Design review: a minibinder against an archaeal HTH iclR-type domain-containing protein

The starting design was a 72-residue helical minibinder that sat against its target, an archaeal HTH iclR-type domain-containing protein, through its third and fourth helices. All structures and all gains and losses described here were computed, not measured.

Target sequence: MDKLEVIQSLFDQSLVSVFRVFATNPDKQFYLREAAGVADVPVTSTFRIIHKLLELKLIKQVDVNKFKLYQFDKNDTALLLAGMLREKNRALDEFLAQAKQMPGIRLIILHGQETEKKASVLLLGENILQDRLRDLKTEIMAKYDFNINYMTLNSDQYEQMTSLGLLPKDKKILYEGG

Starting binder sequence: MSSFEKKLEEIEKNMTPEEAEELKKEFKKLMKKGGEKRAEEAMKYIEKNSKTLKANSSLMIPILRFFLFLEN

Computed backbone of the complex, before any changes:
Amino acid sequence: MDKLEVIQSLFDQSLVSVFRVFATNPDKQFYLREAAGVADVPVTSTFRIIHKLLELKLIKQVDVNKFKLYQFDKNDTALLLAGMLREKNRALDEFLAQAKQMPGIRLIILHGQETEKKASVLLLGENILQDRLRDLKTEIMAKYDFNINYMTLNSDQYEQMTSLGLLPKDKKILYEGG
Amino acid sequence: MSSFEKKLEEIEKNMTPEEAEELKKEFKKLMKKGGEKRAEEAMKYIEKNSKTLKANSSLMIPILRFFLFLEN
């Protein structure tokens, strides 16, 4: 049992999920509902968890006018715990390492934000090997208990859906091939 | 017959039988996964952009798949 599995077995899984959101985005300030959505934890549970994380000094509250925001607290304890979580959660990195070896994939875009349990990605290219992607998704789920939710598009479809307002114009590119 | 089914029949008039079957398949998946609310949102989006989509019907299935992708 590695360090992360020991920690997860000692803590509420929802608490670990919410903390991971802050730890993987240490410079981002989150509203409560935003953190709940990314963590895939109910808003009521997230409220209680955020108060626990504040008490533990793993996150800090940042008041902007009348709005309460929450952010990772960059202290030694929080950084240590974040480092242990980062070592375990390499599912997306392994997916990218294998997917970029597949012929036909030219661009991989993160859609939305990565959560503890999943990442949603758009795969742009031509003649993409659907069976290999399905096998890779299954392998990543088996190894990491992590869902790679994907959709493939060719360049024309992506551009047209973007121009129709369905896809965001601001892209978070995870891989761009030649 | 629901209003969604009537709207689907109108859209299907502009595609091949093979395309129509695939569209029905994707719509059923969306209804099962996201319920009537998500299917209604997808249909409202298609109706809002109906002029463009009539000119390029090849986008209808990708659009339904995108709404399904959002539900996963």
């Amino acid at each position: 049992m590695d360090k992360l599995e020991v920690i997860q077995s000692l803590f509420d899984q929802s608490l670990v999920s919410v903390f991971r959101v802050f730890a993987t985005n240490p410079d981002k300030q989150f509203y409560l509902r935003e953190a709940a959505g990314v963590a895939d934890v109910p808003v009521t549970s997230t409220f209680r968890i955020i108060h626990k994380l504040l008490e533990l000094k793993l996150i800090k509250q940042v008041d902007v006018n009348k709005f309460k925001l929450y952010q990772f607290d960059k202290n030694d304890t929080a950084l240590l715990l974040a480092g242990m979580l980062r070592e375990k959660n390499r599912a997306l990195d392994e997916f990218l390492a294998q997917a970029k070896q597949m012929p036909g994939i030219r661009l991989i875009i993160l859609h939305g934000q990565e959560t503890e349990k999943k990442a949603s990605v758009l795969l742009l290219g031509e003649n993409i090997l659907q069976d290999r992607l399905r096998d890779l998704k299954t392998e990543i789920m088996a190894k990491y208990d992590f869902n790679i939710n994907y959709m493939t598009l060719n360049s024309d479809q992506y551009e047209q859906m973007t121009s129709l307002g369905l896809l965001p114009k601001d892209k978070k590119i995870l891989y761009e091939g030649g | 017959m629901s209003s969604f089914e009537k709207k689907l029949e109108e859209i299907e008039k502009n595609m091949t039988p093979e395309e129509a079957e695939e569209l029905k398949k994707e719509f059923k998946k969306l209804m099962k996964k996201g319920g009537e609310k998500r299917a209604e949102e997808a249909m409202k989006y298609i109706e809002k952009n109906s002029k463009t989509l009539k000119a390029n019907s090849s986008l209808m299935i990708p659009i339904l798949r995108f709404f399904l992708f959002l539900e996963n």

Below, residues numbered up to 72 are the binder's, and those above 100 are the target's. On helix 4, F69 lay against target H111 and the strand residues S120, V121, L122, N149, Y150 and M151, and its backbone hydrogen-bonded to N149. F66 covered H111, M151, M161, L166 and L167, while I63 and F67 touched L166, and L59 met Q157 and Q160. On helix 3, T52 rested on L164, and Y45 bonded to the L164 backbone and touched L166. In the loops, N56 bonded to Q160 and the N72 backbone to K118.

Variant 1. With R65V+F66Y+F67I+F69M, the complex was predicted to be much looser than with the starting design. All four mutations lay on helix 4, and two altered the rings with the broadest target contacts. No reliable pose emerged, so the loss could not be traced to any one of them.

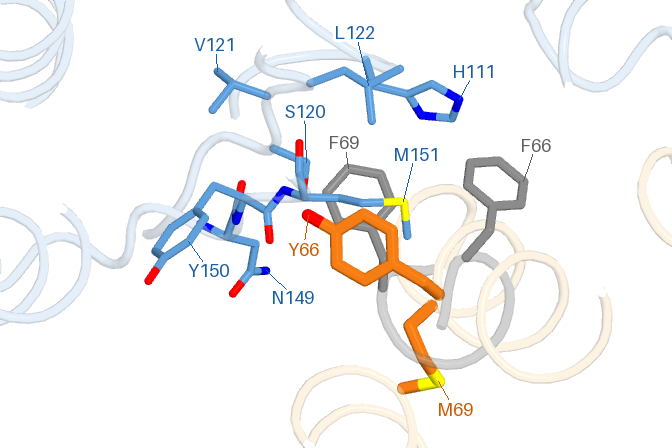
Binder F66Y and F69M near target H111, L122 and M151, with old side chains gray, new ones orange and target residues blue. Each close-up shows one of several predicted models, with close polar atoms joined by dashes; the text follows the consensus of the predictions, so the two can differ.

Variant 2. Our model suggested that L59K+F66R+F69Y+N72S severely hindered recognition of the target. The variant could not be placed with confidence. A charged arginine plausibly suited the methionines and leucines around F66 poorly, though the other mutations may have contributed.

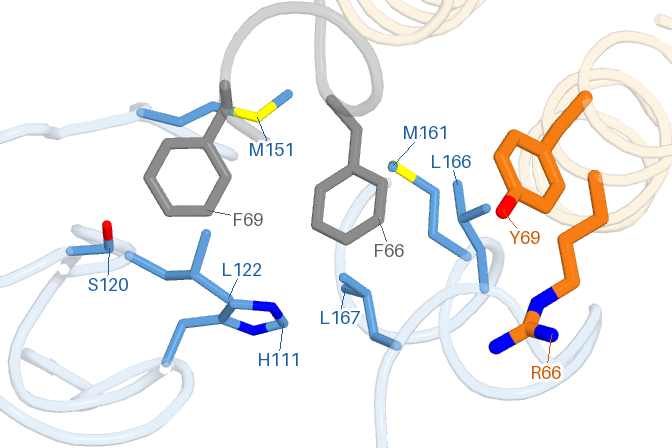
Binder F69Y and F66R, laid onto the earlier pose, near target H111, L122, M151 and L166.

Variant 3. The predicted interaction suffered badly with P62F+I63S+F66V+F69M. These mutations removed both central rings, put a polar serine where I63 had met target L166, and added bulk at 62, which had only grazed the target. The pose was uncertain, and lost hydrophobic coverage was one possible cause.

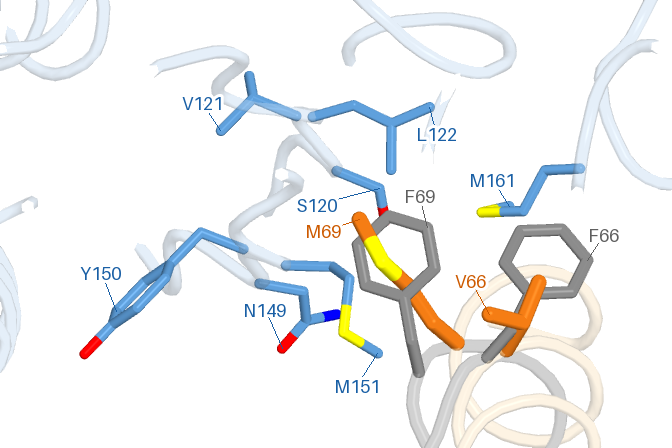
Binder F69M and F66V near target L122, M151 and M161.

Variant 4. Set against the current lead, still the starting design, Y45R+F66I+F69K+N72V was expected to bind far more weakly. It gave up the tyrosine bonded to target L164, shrank residue 66 and brought a charge to the largely nonpolar site of F69. No dependable pose showed which mattered most.

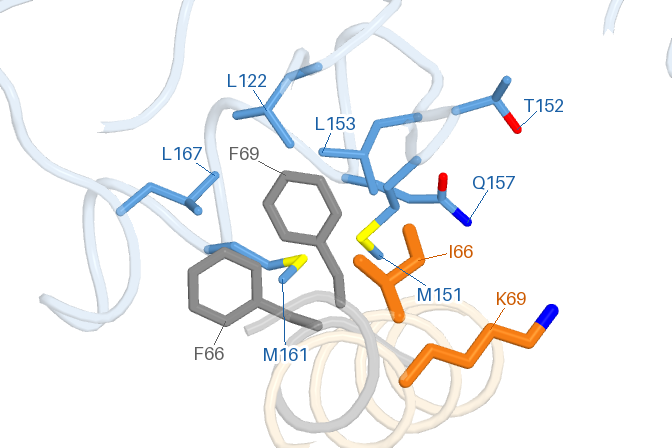
Binder F66I and F69K, laid onto the earlier pose, near target L122, M151 and M161.

Variant 5. N56S+F66M+F69K+L70Y was predicted to bind the target worse. Flexible chains replaced both central rings, the asparagine bonded to target Q160 was shortened, and L70, at the fringe of H111, grew. Its placement was unresolved, and the contacts did not explain why it fell less far than the preceding variants.

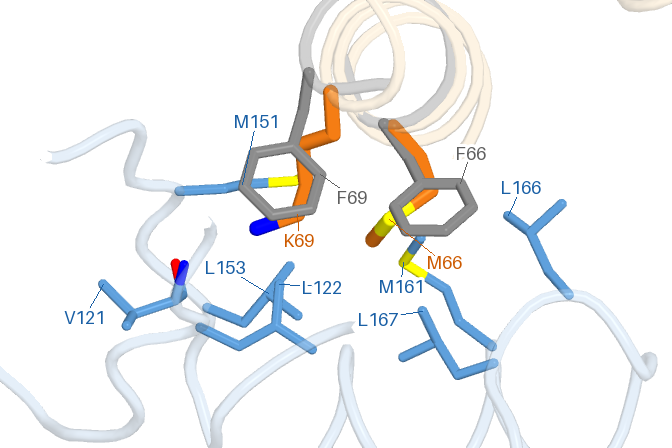
Binder F69K and F66M, laid onto the earlier pose, near target L122, M151 and L166.

Variant 6. The modelled complex bearing N56Y+P62T+I63V+F69L was likely looser than that of the current lead, and had no well-defined pose. F66 remained and residue 69 stayed hydrophobic. Leucine may have been a poor substitute for a flat ring against the target's strands, but the accompanying mutations left this unproven.

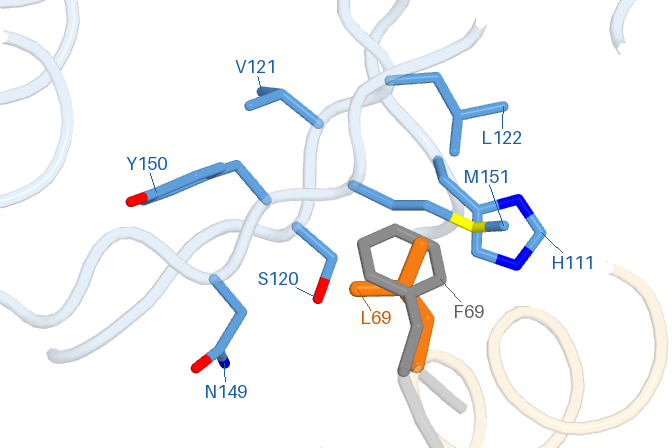
Binder F69L near target H111, L122, N149 and M151.

Variant 7. Our model suggested that R65W alone greatly hindered recognition. R65, on helix 4, had merely brushed target M151, yet with tryptophan no credible pose remained. A bulky, rigid ring may have crowded the interface edge and kept the helix from seating.

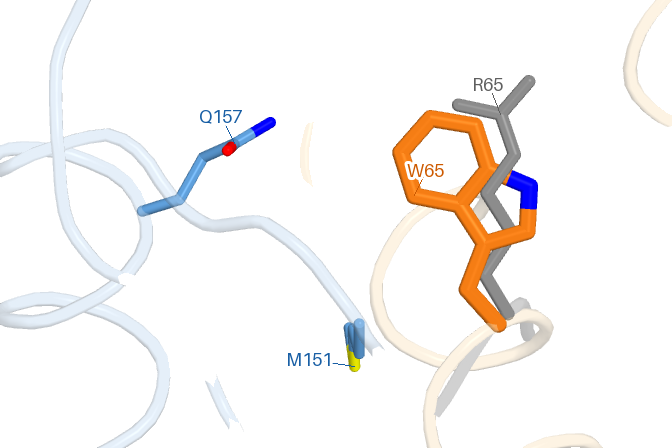
Binder R65W beside target M151 and Q157.

Variant 8. The computed interaction suffered heavily with F69Y alone. The only addition was a hydroxyl on the ring lying among target H111, L122 and M151, but the variant no longer settled into a clear pose. The site probably lacked room or a bonding partner for that group. Together with the earlier substitutions, this suggested a need for a nonpolar ring of phenylalanine's size.

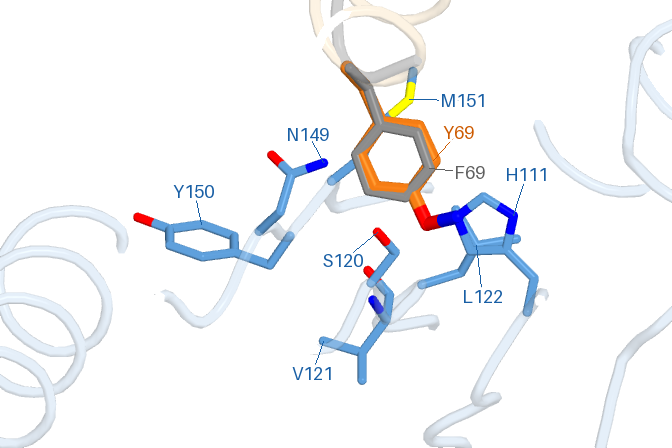
Binder F69Y near target H111, S120, L122 and M151.

Variant 9. Compared with the current lead, K54G was predicted to bind more tightly. Residue 54, in the loop between helices 3 and 4, made no lasting target contact as either lysine or glycine. Nearby, K48 gained contact with target L164 and a hydrogen bond to its backbone, and L53 reached Q160, while N56 lost its bond to Q160. Glycine's backbone freedom may have let helix 3 settle differently. This variant became the current lead.

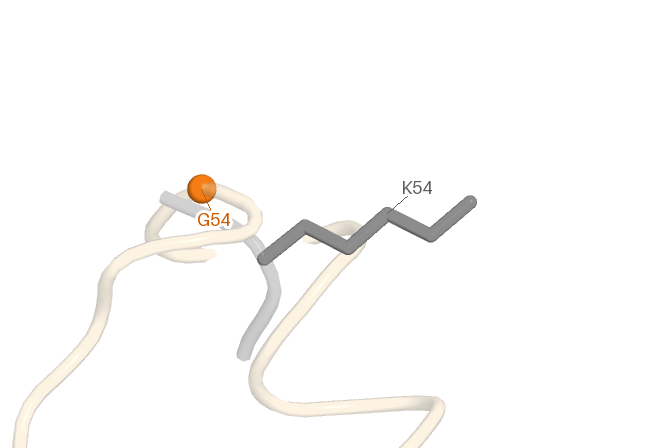
Binder K54G, with no target residue close enough to be drawn.

Variant 10. P62A+F66Y+F67Y+N72Q was predicted to bind the target better. Y66 kept the phenylalanine's contacts and added hydrogen bonds to target H111 and the L166 backbone, so here a hydroxyl found partners. A62 rested against Q157, and replacing proline may also have steadied helix 4. Y67 still touched L166, and Q72 kept the backbone bond to K118 but lost one that N72 had made to N149 in the current lead. Elsewhere, S58 bonded to Q157, and at L164 a Y45 hydrogen bond and a T52 contact replaced the K48 interactions and Y45's packing. No mutation could be credited alone, and all four were carried forward. F66Y had also appeared in variant 1, whose loss therefore more likely came from its other mutations.

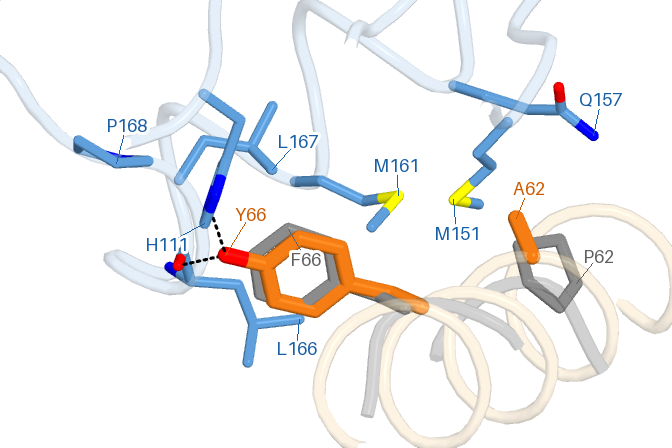
Binder F66Y and P62A near target H111, Q157, M161 and L166.

Variant 11. With A62L+I63V+F69Q+L70Q, the complex was expected to be far looser than with the current lead. The mutations enlarged the residue facing target Q157, trimmed the one on L166, and made 69 and 70 polar. No trustworthy pose was found. Losing F69 was a likely contributor, given variant 8.

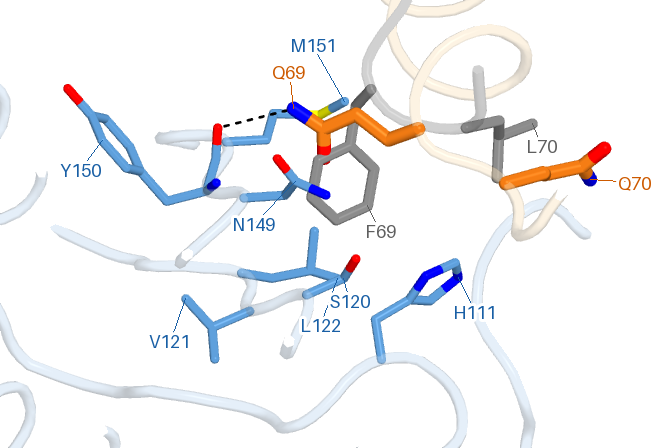
Binder F69Q and L70Q near target H111, L122 and M151.

Variant 12. Our model suggested that L23V+N49H+T52R+L53I enhanced recognition. On helix 3, R52 kept threonine's contact with target L164 and added hydrogen bonds to both the side chain and backbone of S163. Arginine's long stem and polar tip seemed well matched to a leucine beside a serine. H49 retained contact with L164, and I53 lay against it where leucine had only skimmed it. V23, on helix 2, stayed off the interface, and Y66 lost its bond to the L166 backbone. The four mutations, untested separately, joined the current lead.

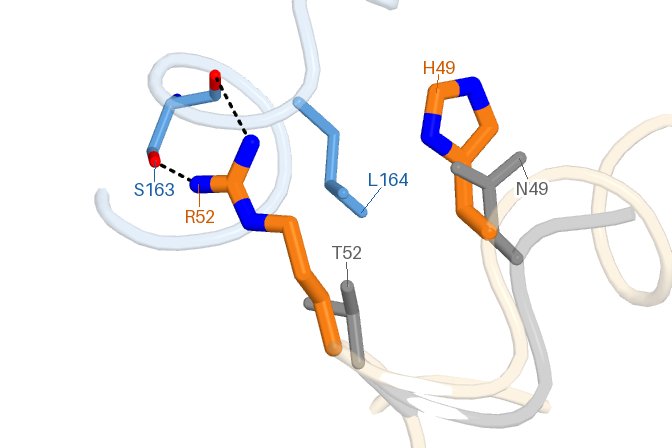
Binder T52R and N49H beside target S163 and L164.

Variant 13. The predicted interaction benefited from M1S+E12L+Y45A+R65N. Residues 1 and 12 had no stable target contact before or after. The compact N65 lay against target M151, which arginine had hardly reached, and I63 gained contact with M161. However, A45 gave up the hydrogen bond to L164 and only grazed L166, and Y66 and Y67 also lost contact with L166. Helix 4 may have shifted toward the methionines, but the contacts did not fully explain the gain. All four mutations were kept.

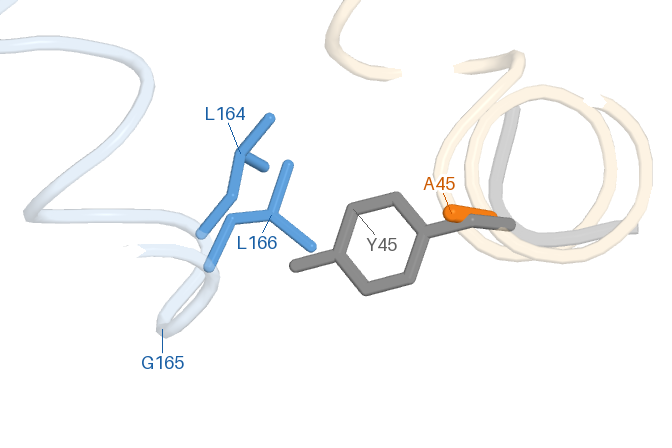
Binder Y45A beside target L164, G165 and L166.

Variant 14. Against the current lead, A45W+L59V+A62Y+I63L was predicted to bind much more weakly, and its pose was indeterminate. Large rings replaced alanines near target L166 and Q157, and the side chains on Q160 and M161 changed shape. Crowding at 62 was plausible, since every variant with a larger residue than alanine or proline there had lost ground, though always alongside other mutations.

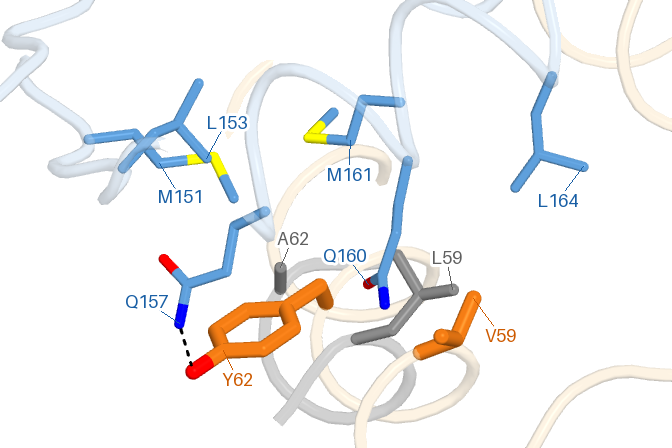
Binder A62Y and L59V near target Q157, Q160 and M161.

Variant 15. R52Y+S58P+L59F+I63M was expected to bind the target far worse. Y52 lost arginine's bond to target S163 and its contact with L164. P58, lacking both a hydroxyl and a backbone NH, lost serine's bonds to Q157. F59 kept Q160 and reached L164, but M63 held only L166 and let go of M161. N65 also left M151, and Y66 no longer packed against H111. The lost polar anchors and poorer seating of helix 4 probably outweighed the added contact.

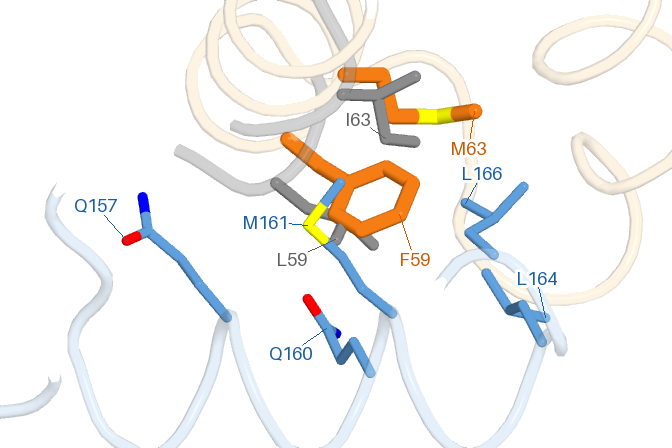
Binder L59F and I63M near target Q160, M161, L164 and L166.

The best design was variant 13, which accumulated the mutations of variants 9, 10, 12 and 13. It was predicted to bind far better than the starting design, and its interface was modelled with confidence.

Final binder sequence: SSSFEKKLEEILKNMTPEEAEEVKKEFKKLMKKGGEKRAEEAMKAIEKHSKRIGANSSLMIAILNYYLFLEQ

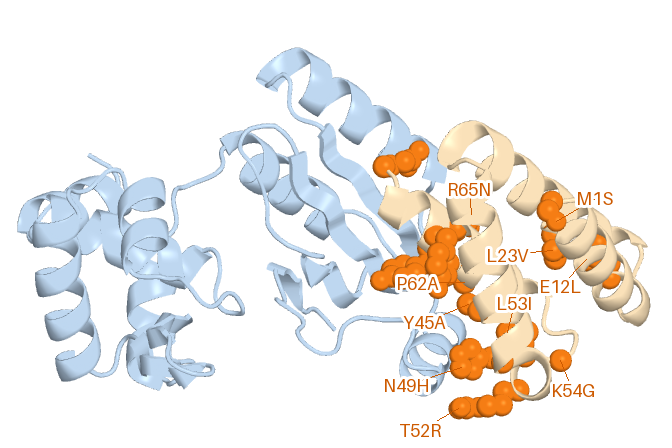
The whole final complex, with the target pale blue, the binder pale orange and side chains that differ from the start as orange spheres.

For this target, the predictions favored two aromatic anchors on helix 4: phenylalanine at 69 against the strands around target L122 and M151, and tyrosine at 66, covering M151, M161 and L167 while bonding to H111. Around them, the favored design had isoleucine at 63 on M161 and L166, leucine at 59 on Q160, and compact residues at 62 and 65. Its polar anchors were arginine at 52 to S163, serine at 58 to Q157, and backbone bonds from 69 to N149 and from 72 to K118. Histidine at 49 covered L164, glycine helped at loop position 54, and a ring at 45 was dispensable. The clearest things to avoid, each tested alone, were tyrosine at 69 and tryptophan at 65. On evidence from combined mutations only, the predictions also disfavored other replacements of F69, nonaromatic residues at 66, bulk at 62, changes to L59 or I63, and removal of the hydrogen-bonding side chains at 52 and 58.